Mutating an antibody Fv against ribosomal protein eS6

The surface that this antibody Fv covered on eS6, a small ribosomal subunit protein from Methanococcus maripaludis, was a patchwork of loops, short helices and strands. Glutamates made much of it acidic, with lysines, serines and a few hydrophobic side chains lying among them.

Target sequence: MAFKVVVSDTKTGKSYQFETESTALIGKKIGDEISGSVVELEGYKLKITGGSDKCGFAMRHDIHGAMKMRVLLKEGPGYNVKEKGLRRRKSLRGNTISKDVTLINTKVVEYGSAPLGGEPESTE

Starting Fv: VH: QITLKESGPTLVKPTQTLTLTCTFSGFSLDTFGIGISWIRQPPGKALEWLALIRRKDKKVNNPSLKSRLTVTKDTSKNQVVLTMTNMDPVDTATYYCARFGHPLAFDYWGQGTLVTVSS VL: DIQMTQSPSSLSTSVGDRVTITCRASQGVNNDLAWYQQKPGKAPKLLIYEASSLESGVASRFSGSGSGTDFTFTISSLQPEDVATYFCQQSDGLPYTFGQGTKLEIK

In silico complex, binder last:
Amino acid sequence: MAFKVVVSDTKTGKSYQFETESTALIGKKIGDEISGSVVELEGYKLKITGGSDKCGFAMRHDIHGAMKMRVLLKEGPGYNVKEKGLRRRKSLRGNTISKDVTLINTKVVEYGSAPLGGEPESTE
Amino acid sequence: QITLKESGPTLVKPTQTLTLTCTFSGFSLDTFGIGISWIRQPPGKALEWLALIRRKDKKVNNPSLKSRLTVTKDTSKNQVVLTMTNMDPVDTATYYCARFGHPLAFDYWGQGTLVTVSS
Amino acid sequence: DIQMTQSPSSLSTSVGDRVTITCRASQGVNNDLAWYQQKPGKAPKLLIYEASSLESGVASRFSGSGSGTDFTFTISSLQPEDVATYFCQQSDGLPYTFGQGTKLEIK
């Protein structure tokens, strides 16, 4: 299965998106550092900051494991009464990457020699 | 069915340029995350990684060999070519090409070719 | 460069024995560590990737563990065909580097 990996460049504030089929990401957690080689960024080090599953539910650093968990959320003042009656547990995902995760957010913590935005994908 | 095979001269004189070809089959170098490396092993010594080439001519060289190395590819022939200038007897080694198929490990290797650098 | 140091440099033991080889990285390499077997005159063969994952087609008597700087490779019950040199390799940082190898022999 393919993961979409977003790499945030903390120096420029820009983000870049890659796809990978690497199984090296499975079992990694929010906060872990990974080699940029998984997205062809040799020499880079990336830190996992979050992600979401195929259903769009966000990963949480404070929920251990790969499981989806439902959490009841209370909305703030001024919330429509009809919307409050439809208030449901919000599904959140644990901090560990599994095959059900589709988007993985990372930031650069160590730079390699090649620039992040130096390889346009349009020719492929 | 994945194979790699090194070809080229087995004897090179000092100062000459070595050209080795890796011919591969069973996979595409245009696949994201796949690469081919050149790796050498002097007789009785540890392996030394030389270079990696991926799709779109993405490549990195071992800085210890810096400007001596050029790696190119010919996708129409399923070939990767190593060029190494100014050969010296210390460069005598078995040269391998290997697939970097887990992005972090070399899962398929050629049989290797011994290159001797001698007058 | 990240230096990979193996221990022992050579080992002579008996069929059926448990074999343990260690690999220490000069700085943390996460789990970006592979183990290879190399028989004389042959290309290396990948046994373990990502520190502990067994490559397809590799016998289950081979295993790996560790993370960061300290890694262990184990053969649970040595077989005659396991006579070879074993080495670790890190792929966390450039240049990728290999251990010097451990030569395994049968008494």
């Amino acid at each position: 299965m393919a993961f979409k990996v977003v790499v945030s460049d903390t120096k420029t504030g820009k983000s870049y998106q890659f796809e990978t089929e690497s199984t090296a990401l499975i079992g990694k957690k929010i906060g872990d550092e990974i080699s940029g080689s998984v997205v062809e960024l040799e020499g880079y080090k990336l830190k996992i900051t979050g992600g979401s599953d195929k259903c769009g539910f966000a990963m949480r650093h404070d929920i251990h494991g790969a499981m989806k968990m439902r959490v009841l959320l209370k909305e703030g003042p001024g919330y429509n009464v009809k919307e409050k009656g439809l208030r449901r547990r919000k599904s959140l995902r644990g901090n560990t990457i599994s095959k059900d995760v589709t988007l993985i957010n990372t930031k650069v913590v160590e730079y390699g020699s090649a620039p992040l935005g130096g390889e346009p994908e349009s020719t492929e | 069915q994945i194979t790699l095979k090194e070809s080229g001269p087995t004897l090179v004189k000092p100062t000459q340029t070595l050209t080795l070809t890796c011919t591969f089959s069973g996979f595409s170098l245009d696949t994201f995350g796949i690469g081919i490396s050149w790796i050498r092993q002097p007789p009785g010594k540890a392996l030394e990684w030389l270079a990696l080439i991926r799709r779109k001519d993405k490549k990195v060289n071992n800085p210890s060999l810096k400007s001596r190395l050029t790696v190119t590819k010919d996708t129409s022939k399923n070939q990767v070519v190593l060029t190494m200038t100014n050969m010296d007897p210390v460069d005598t080694a078995t040269y391998y090409c290997a697939r970097f198929g887990h992005p972090l490990a070399f899962d398929y290797w050629g049989q290797g070719t011994l290159v001797t650098v001698s007058s | 460069d990240i230096q990979m140091t193996q221990s022992p440099s050579s080992l002579s033991t008996s069929v059926g024995d448990r074999v343990t080889i260690t690999c220490r990285a000069s700085q943390g390499v996460n789990n970006d560590l592979a183990w290879y077997q190399q028989k004389p005159g042959k290309a290396p063969k990948l046994l373990i990737y990502e520190a502990s994952s067994l490559e397809s087609g590799v016998a289950s008597r081979f295993s790996g563990s560790g993370s960061g700087t300290d890694f262990t490779f184990t053969i649970s019950s040595l077989q005659p065909e396991d006579v070879a040199t074993y080495f670790c390799q890190q792929s966390d940082g450039l240049p990728y580097t290999f251990g010097q190898g451990t030569k395994l022999e049968i008494k």

All structures and binding outcomes here were computed, and none was checked by experiment. Antibody residues carry the prefix H: for the heavy chain or L: for the light chain, and target residues have no prefix. Numbering is sequential along each chain and follows no antibody scheme. Each variant was built from and compared with the parent sequence, meaning the best design up to that point.

1. L:E50Y with L:L94Y was predicted to diminish binding greatly. In the parent, L:E50 in CDR-L2 rested against A24 and hydrogen-bonded to its backbone, while L:L94 in CDR-L3 lay against E42 and G43. The variant could not be placed reliably on the target, so its contacts were unknown. A tyrosine may have been too bulky at either site, but the two effects could not be separated. Neither mutation was kept.

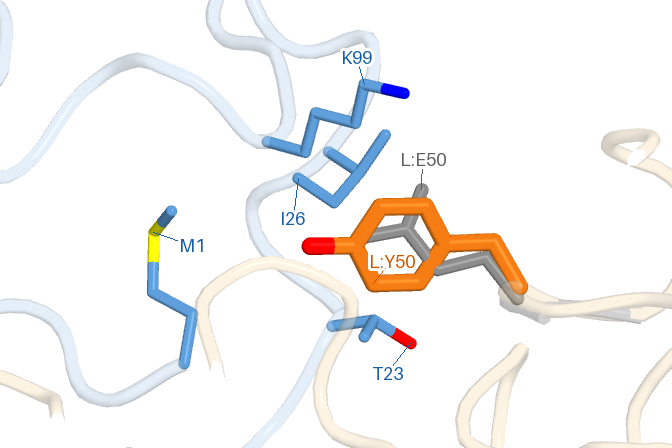
L:E50Y with target residues M1, T23, I26 and K99, the parent overlaid on the variant's pose, showing the old side chain in gray, the new one in orange and the target's residues in blue. The close-ups each come from a single predicted structure, whose polar contacts are dashed; the description keeps to bonds found in a majority of the models.

2. H:R54S, in CDR-H2, came out far behind in the prediction. The arginine had lain against E40 and formed a salt bridge with E42, and with serine no dependable binding arrangement emerged. Because this mutation was made alone, the loss could be assigned to it. Serine was probably too short to reach this acidic loop. The parent sequence stayed as it was.

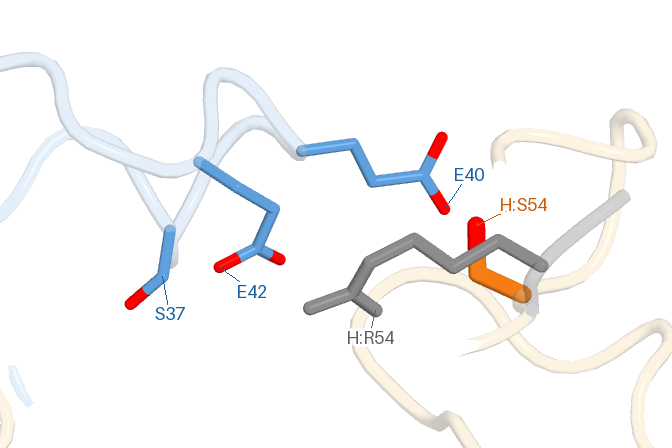
H:R54S beside target residues S37, E40 and E42.

3. H:K56R with L:D32L left predicted binding about the same. In CDR-H2, arginine kept the lysine's contact with E119 and added a salt bridge to it, while L:32 in CDR-L1 only grazed the target as either residue. Elsewhere, H:L104 met S37 and L:D92 gained a backbone hydrogen bond to K45. E119 lay near the target's C-terminus, where a salt bridge may have been too exposed or mobile to add much. The pair was set aside.

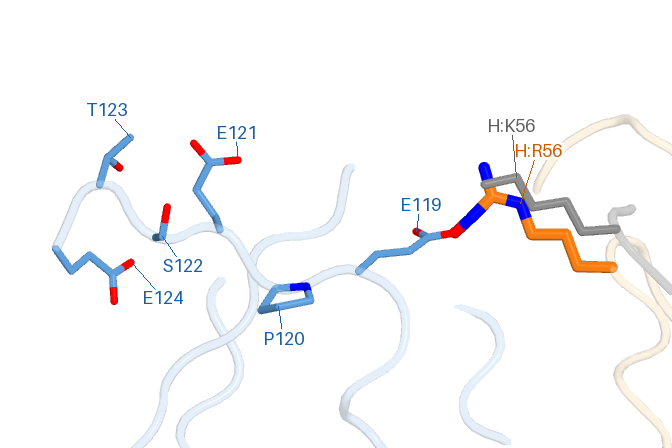
H:K56R with the target's tail, E119 through E124.

4. L:N30S with L:D92F was predicted to boost binding. In CDR-L3, the aspartate had formed a salt bridge with K45. Phenylalanine instead settled against the strand residues E33, I34 and K45, and its backbone hydrogen-bonded to S35. L:30 in CDR-L1 remained at the fringe, and H:K56 lost contact with E119. Glutamate and lysine have nonpolar stems that a ring can cover, so the phenylalanine was a plausible source of the gain, though this variant did not isolate it. Both mutations entered the parent sequence.

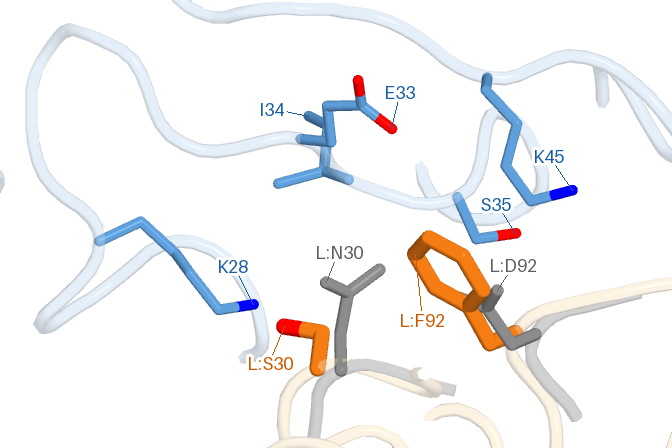
L:D92F and L:N30S with target residues K28, E33, I34, S35 and K45.

5. H:K58R, in CDR-H2, was predicted to be harmless but no real help. Both side chains formed a salt bridge with E40. New hydrogen bonds appeared from H:K59 to T123 and from H:H102 to the E21 backbone, while L:E50 lost its hold on A24 and H:F32 left F18. With the charge pairing conserved, these shifts may have cancelled out. The lysine stayed.

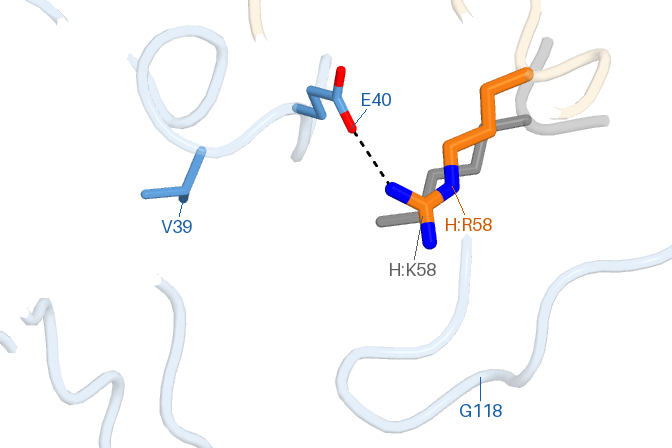
H:K58R near target residues V39, E40 and G118.

6. L:N31D with L:F92D fell far behind the parent sequence in the prediction. In CDR-L1, L:31 exchanged a hydrogen bond with K28 for a salt bridge. L:D92 regained its salt bridge with K45 but gave up the contacts with E33, I34 and S35. Neither the new charge pairs nor added heavy-chain contacts with E119 and P120 rescued the variant. Losing the ring was a likely cause, although the cost of stripping water from L:D31 could also have contributed. Both mutations were dropped.

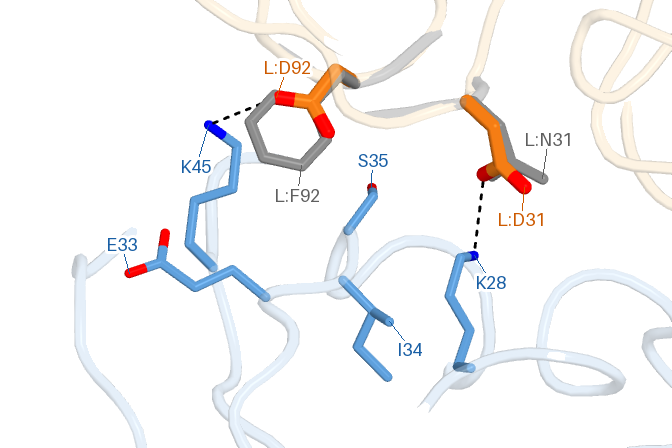
L:F92D and L:N31D with target residues K28, E33, I34, S35 and K45.

7. H:R54Y with L:D32N came out level in the prediction. Tyrosine lay against E40 and E42 as arginine had, replacing the salt bridge to E42 with a hydrogen bond. L:32 still only brushed K28 and S35, while H:K56 gained a salt bridge with E121 and H:F32 lost T20. Set beside the serine in variant 2, this suggested that reach and a polar tip mattered more at H:54 than charge itself. The parent sequence was unchanged.

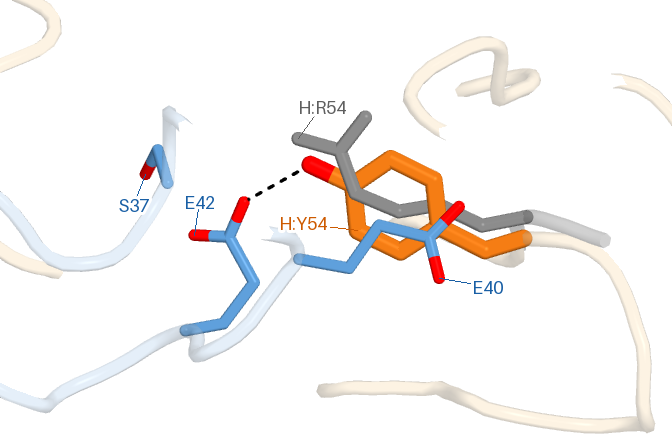
H:R54Y beside target residues S37, E40 and E42.

8. H:F32I, in CDR-H1, was predicted to be slightly helpful. Phenylalanine had touched F18, E19, T20, V39 and E40, whereas isoleucine touched only E19. The contacts did not explain the gain, a reminder that a broader footprint need not be a better one. The mutation was carried forward.

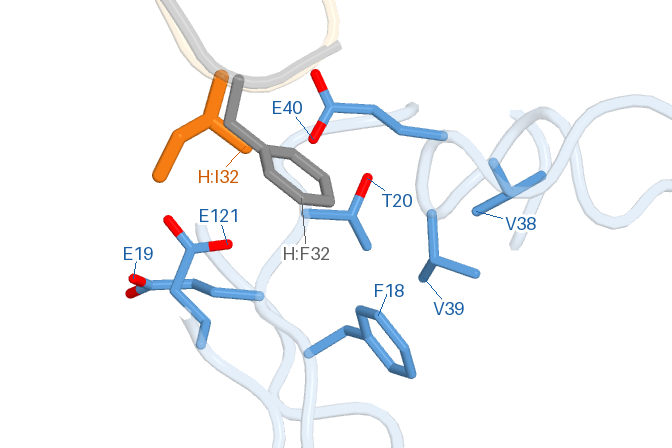
H:F32I with target residues including F18, E19, T20, V39 and E40.

9. H:H102L, in CDR-H3, made no clear difference to predicted binding. Leucine sat against the loop residues E21 and S22, like histidine before it, and added a hydrogen bond from its backbone to S22. L:E50 also gained contact with T23, and L:F92 a backbone hydrogen bond to K45. The histidine ring thus appeared dispensable, but the parent sequence retained it.

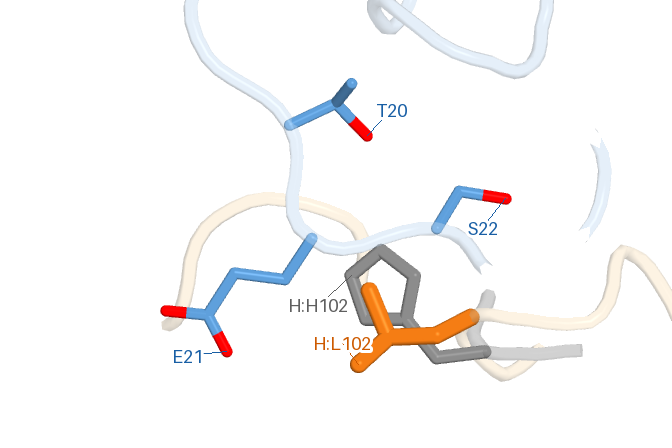
H:H102L next to target residues T20, E21 and S22.

10. H:K56Y with H:L104Y was predicted to be neutral. H:K56 had no lasting contact in this parent, and its replacement reached P120. In CDR-H3, H:Y104 kept the leucine's contacts with A24 and S37 but lost V38. Among other shifts, H:P103 met S22 while H:H102 left E21 and S22. The larger side chains seemed to redistribute contact without improving the fit, and neither was adopted.

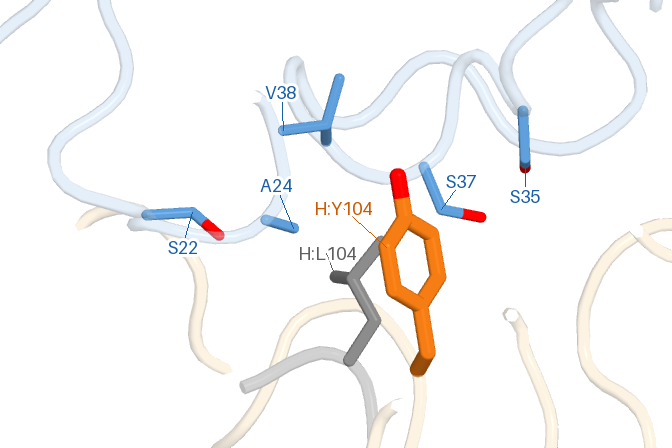
H:L104Y with target residues S22, A24, S35, S37 and V38.

11. With H:G33H and L:E50N, predicted binding held roughly steady. Histidine in CDR-H1 preserved the glycine's backbone hydrogen bond to E40, added one to the E19 backbone and leaned on T20. L:N50 kept the hydrogen bond to T23 and the contact with A24 but lost the bond to the A24 backbone. A gain at one site may have offset a loss at the other, or both mutations may have mattered little. The parent sequence stood.

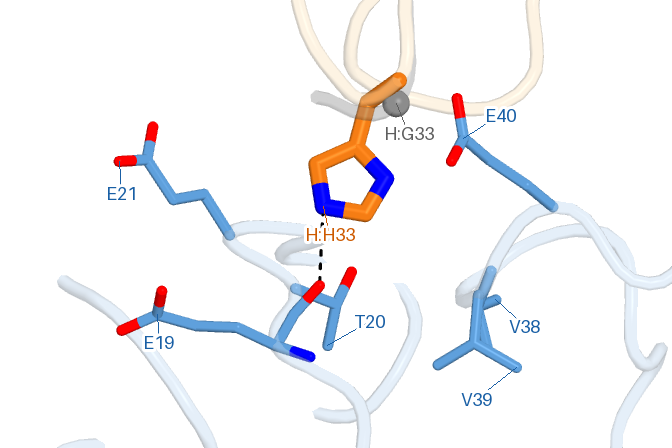
H:G33H with target residues E19 to E21 and V38 to E40.

12. H:I32K with L:F92W came out slightly ahead in the prediction. Lysine turned the isoleucine's simple contact with E19 into a salt bridge. Tryptophan covered E33, I34 and K45 as phenylalanine had and extended over S35, while its backbone hydrogen bond moved from S35 to K45. H:L104 lost contact with A24. Either the matched charge or the broader ring could have supplied the small gain, and both joined the parent sequence.

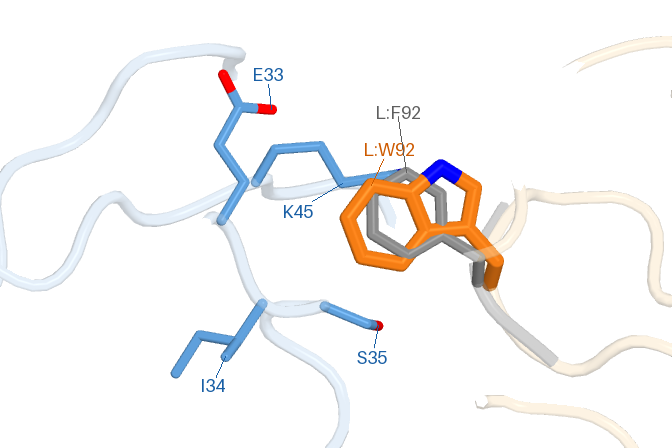
L:F92W with target residues E33, I34, S35 and K45.

13. L:W92T was predicted to be very harmful. Threonine made a backbone hydrogen bond to S35 but no longer covered the patch formed by E33, I34, S35 and K45. New salt bridges from H:K58 to E40 and from L:D32 to K28 did not compensate. As a single mutation, this gave the clearest evidence that the patch favored a large ring, in line with variants 4 and 6. Tryptophan was retained.

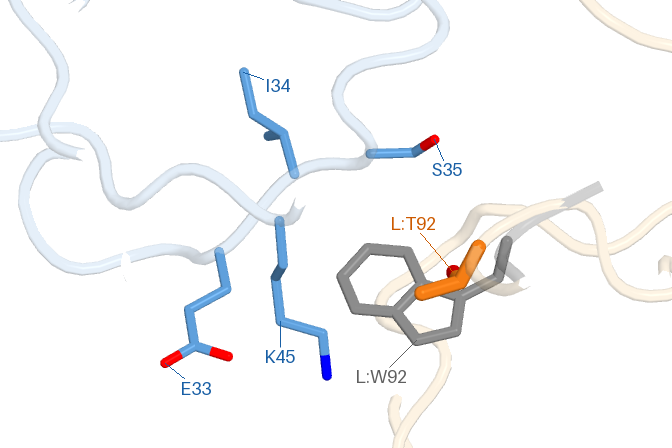
L:W92T with target residues E33, I34, S35 and K45.

14. H:L52R with L:S30Y was predicted to diminish binding sharply. In the parent, H:L52 in CDR-H2 rested against E42 and L:S30 hydrogen-bonded to K28. The variant gave no trustworthy model of the complex, so no new contacts could be read. Although arginine could in principle have paired with E42, either enlarged side chain may have crowded the interface. Neither mutation was kept.

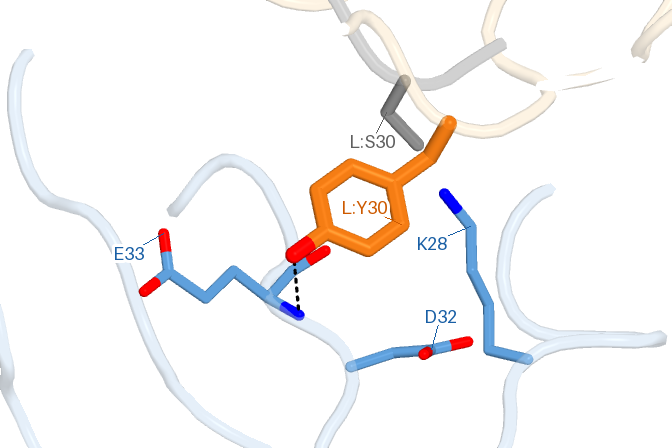
L:S30Y near target residues K28, D32 and E33.

The best design overall was variant 12, which differed from the start by H:F32K, L:N30S and L:D92W. It came out far ahead of the starting Fv in the prediction, with a confidently modelled interface.

Final Fv: VH: QITLKESGPTLVKPTQTLTLTCTFSGFSLDTKGIGISWIRQPPGKALEWLALIRRKDKKVNNPSLKSRLTVTKDTSKNQVVLTMTNMDPVDTATYYCARFGHPLAFDYWGQGTLVTVSS VL: DIQMTQSPSSLSTSVGDRVTITCRASQGVSNDLAWYQQKPGKAPKLLIYEASSLESGVASRFSGSGSGTDFTFTISSLQPEDVATYFCQQSWGLPYTFGQGTKLEIK

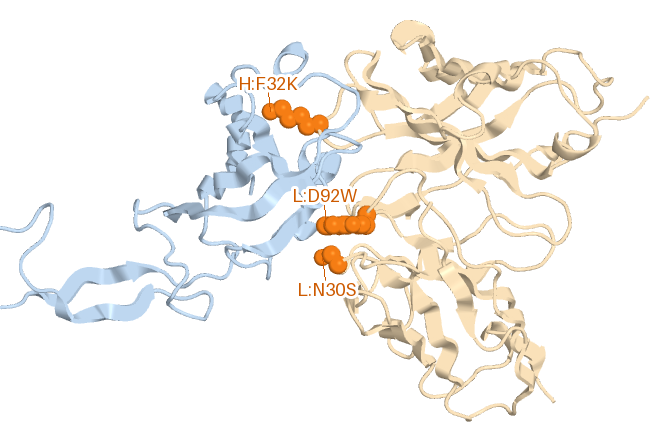
The whole final complex, with the target in pale blue, the Fv in pale orange and the side chains changed by H:F32K, L:N30S and L:D92W as orange spheres.

Most clearly, the predictions favored a large aromatic side chain at L:92, covering E33, I34 and K45, and a long side chain with a polar tip at H:54, reaching E40 and E42. At H:32 they leaned slightly toward isoleucine over phenylalanine, and then toward lysine facing E19, though lysine was tested only together with L:W92. In the final model, H:G33, H:R55 and H:K58 also held E40, while H:L52, H:V60 and L:L94 supplied aliphatic contact around E42. Polar groups on L:S30, L:N31, L:E50 and L:Y96 provided hydrogen bonds to K28, T23, A24 and S37.

The predictions disfavored small polar residues at L:92 or H:54, as well as the bulkier pairs L:E50Y with L:L94Y and H:L52R with L:S30Y. Extra contacts with the acidic tail brought no clear predicted benefit, and salt bridges added elsewhere did not make up for losing the ring at L:92.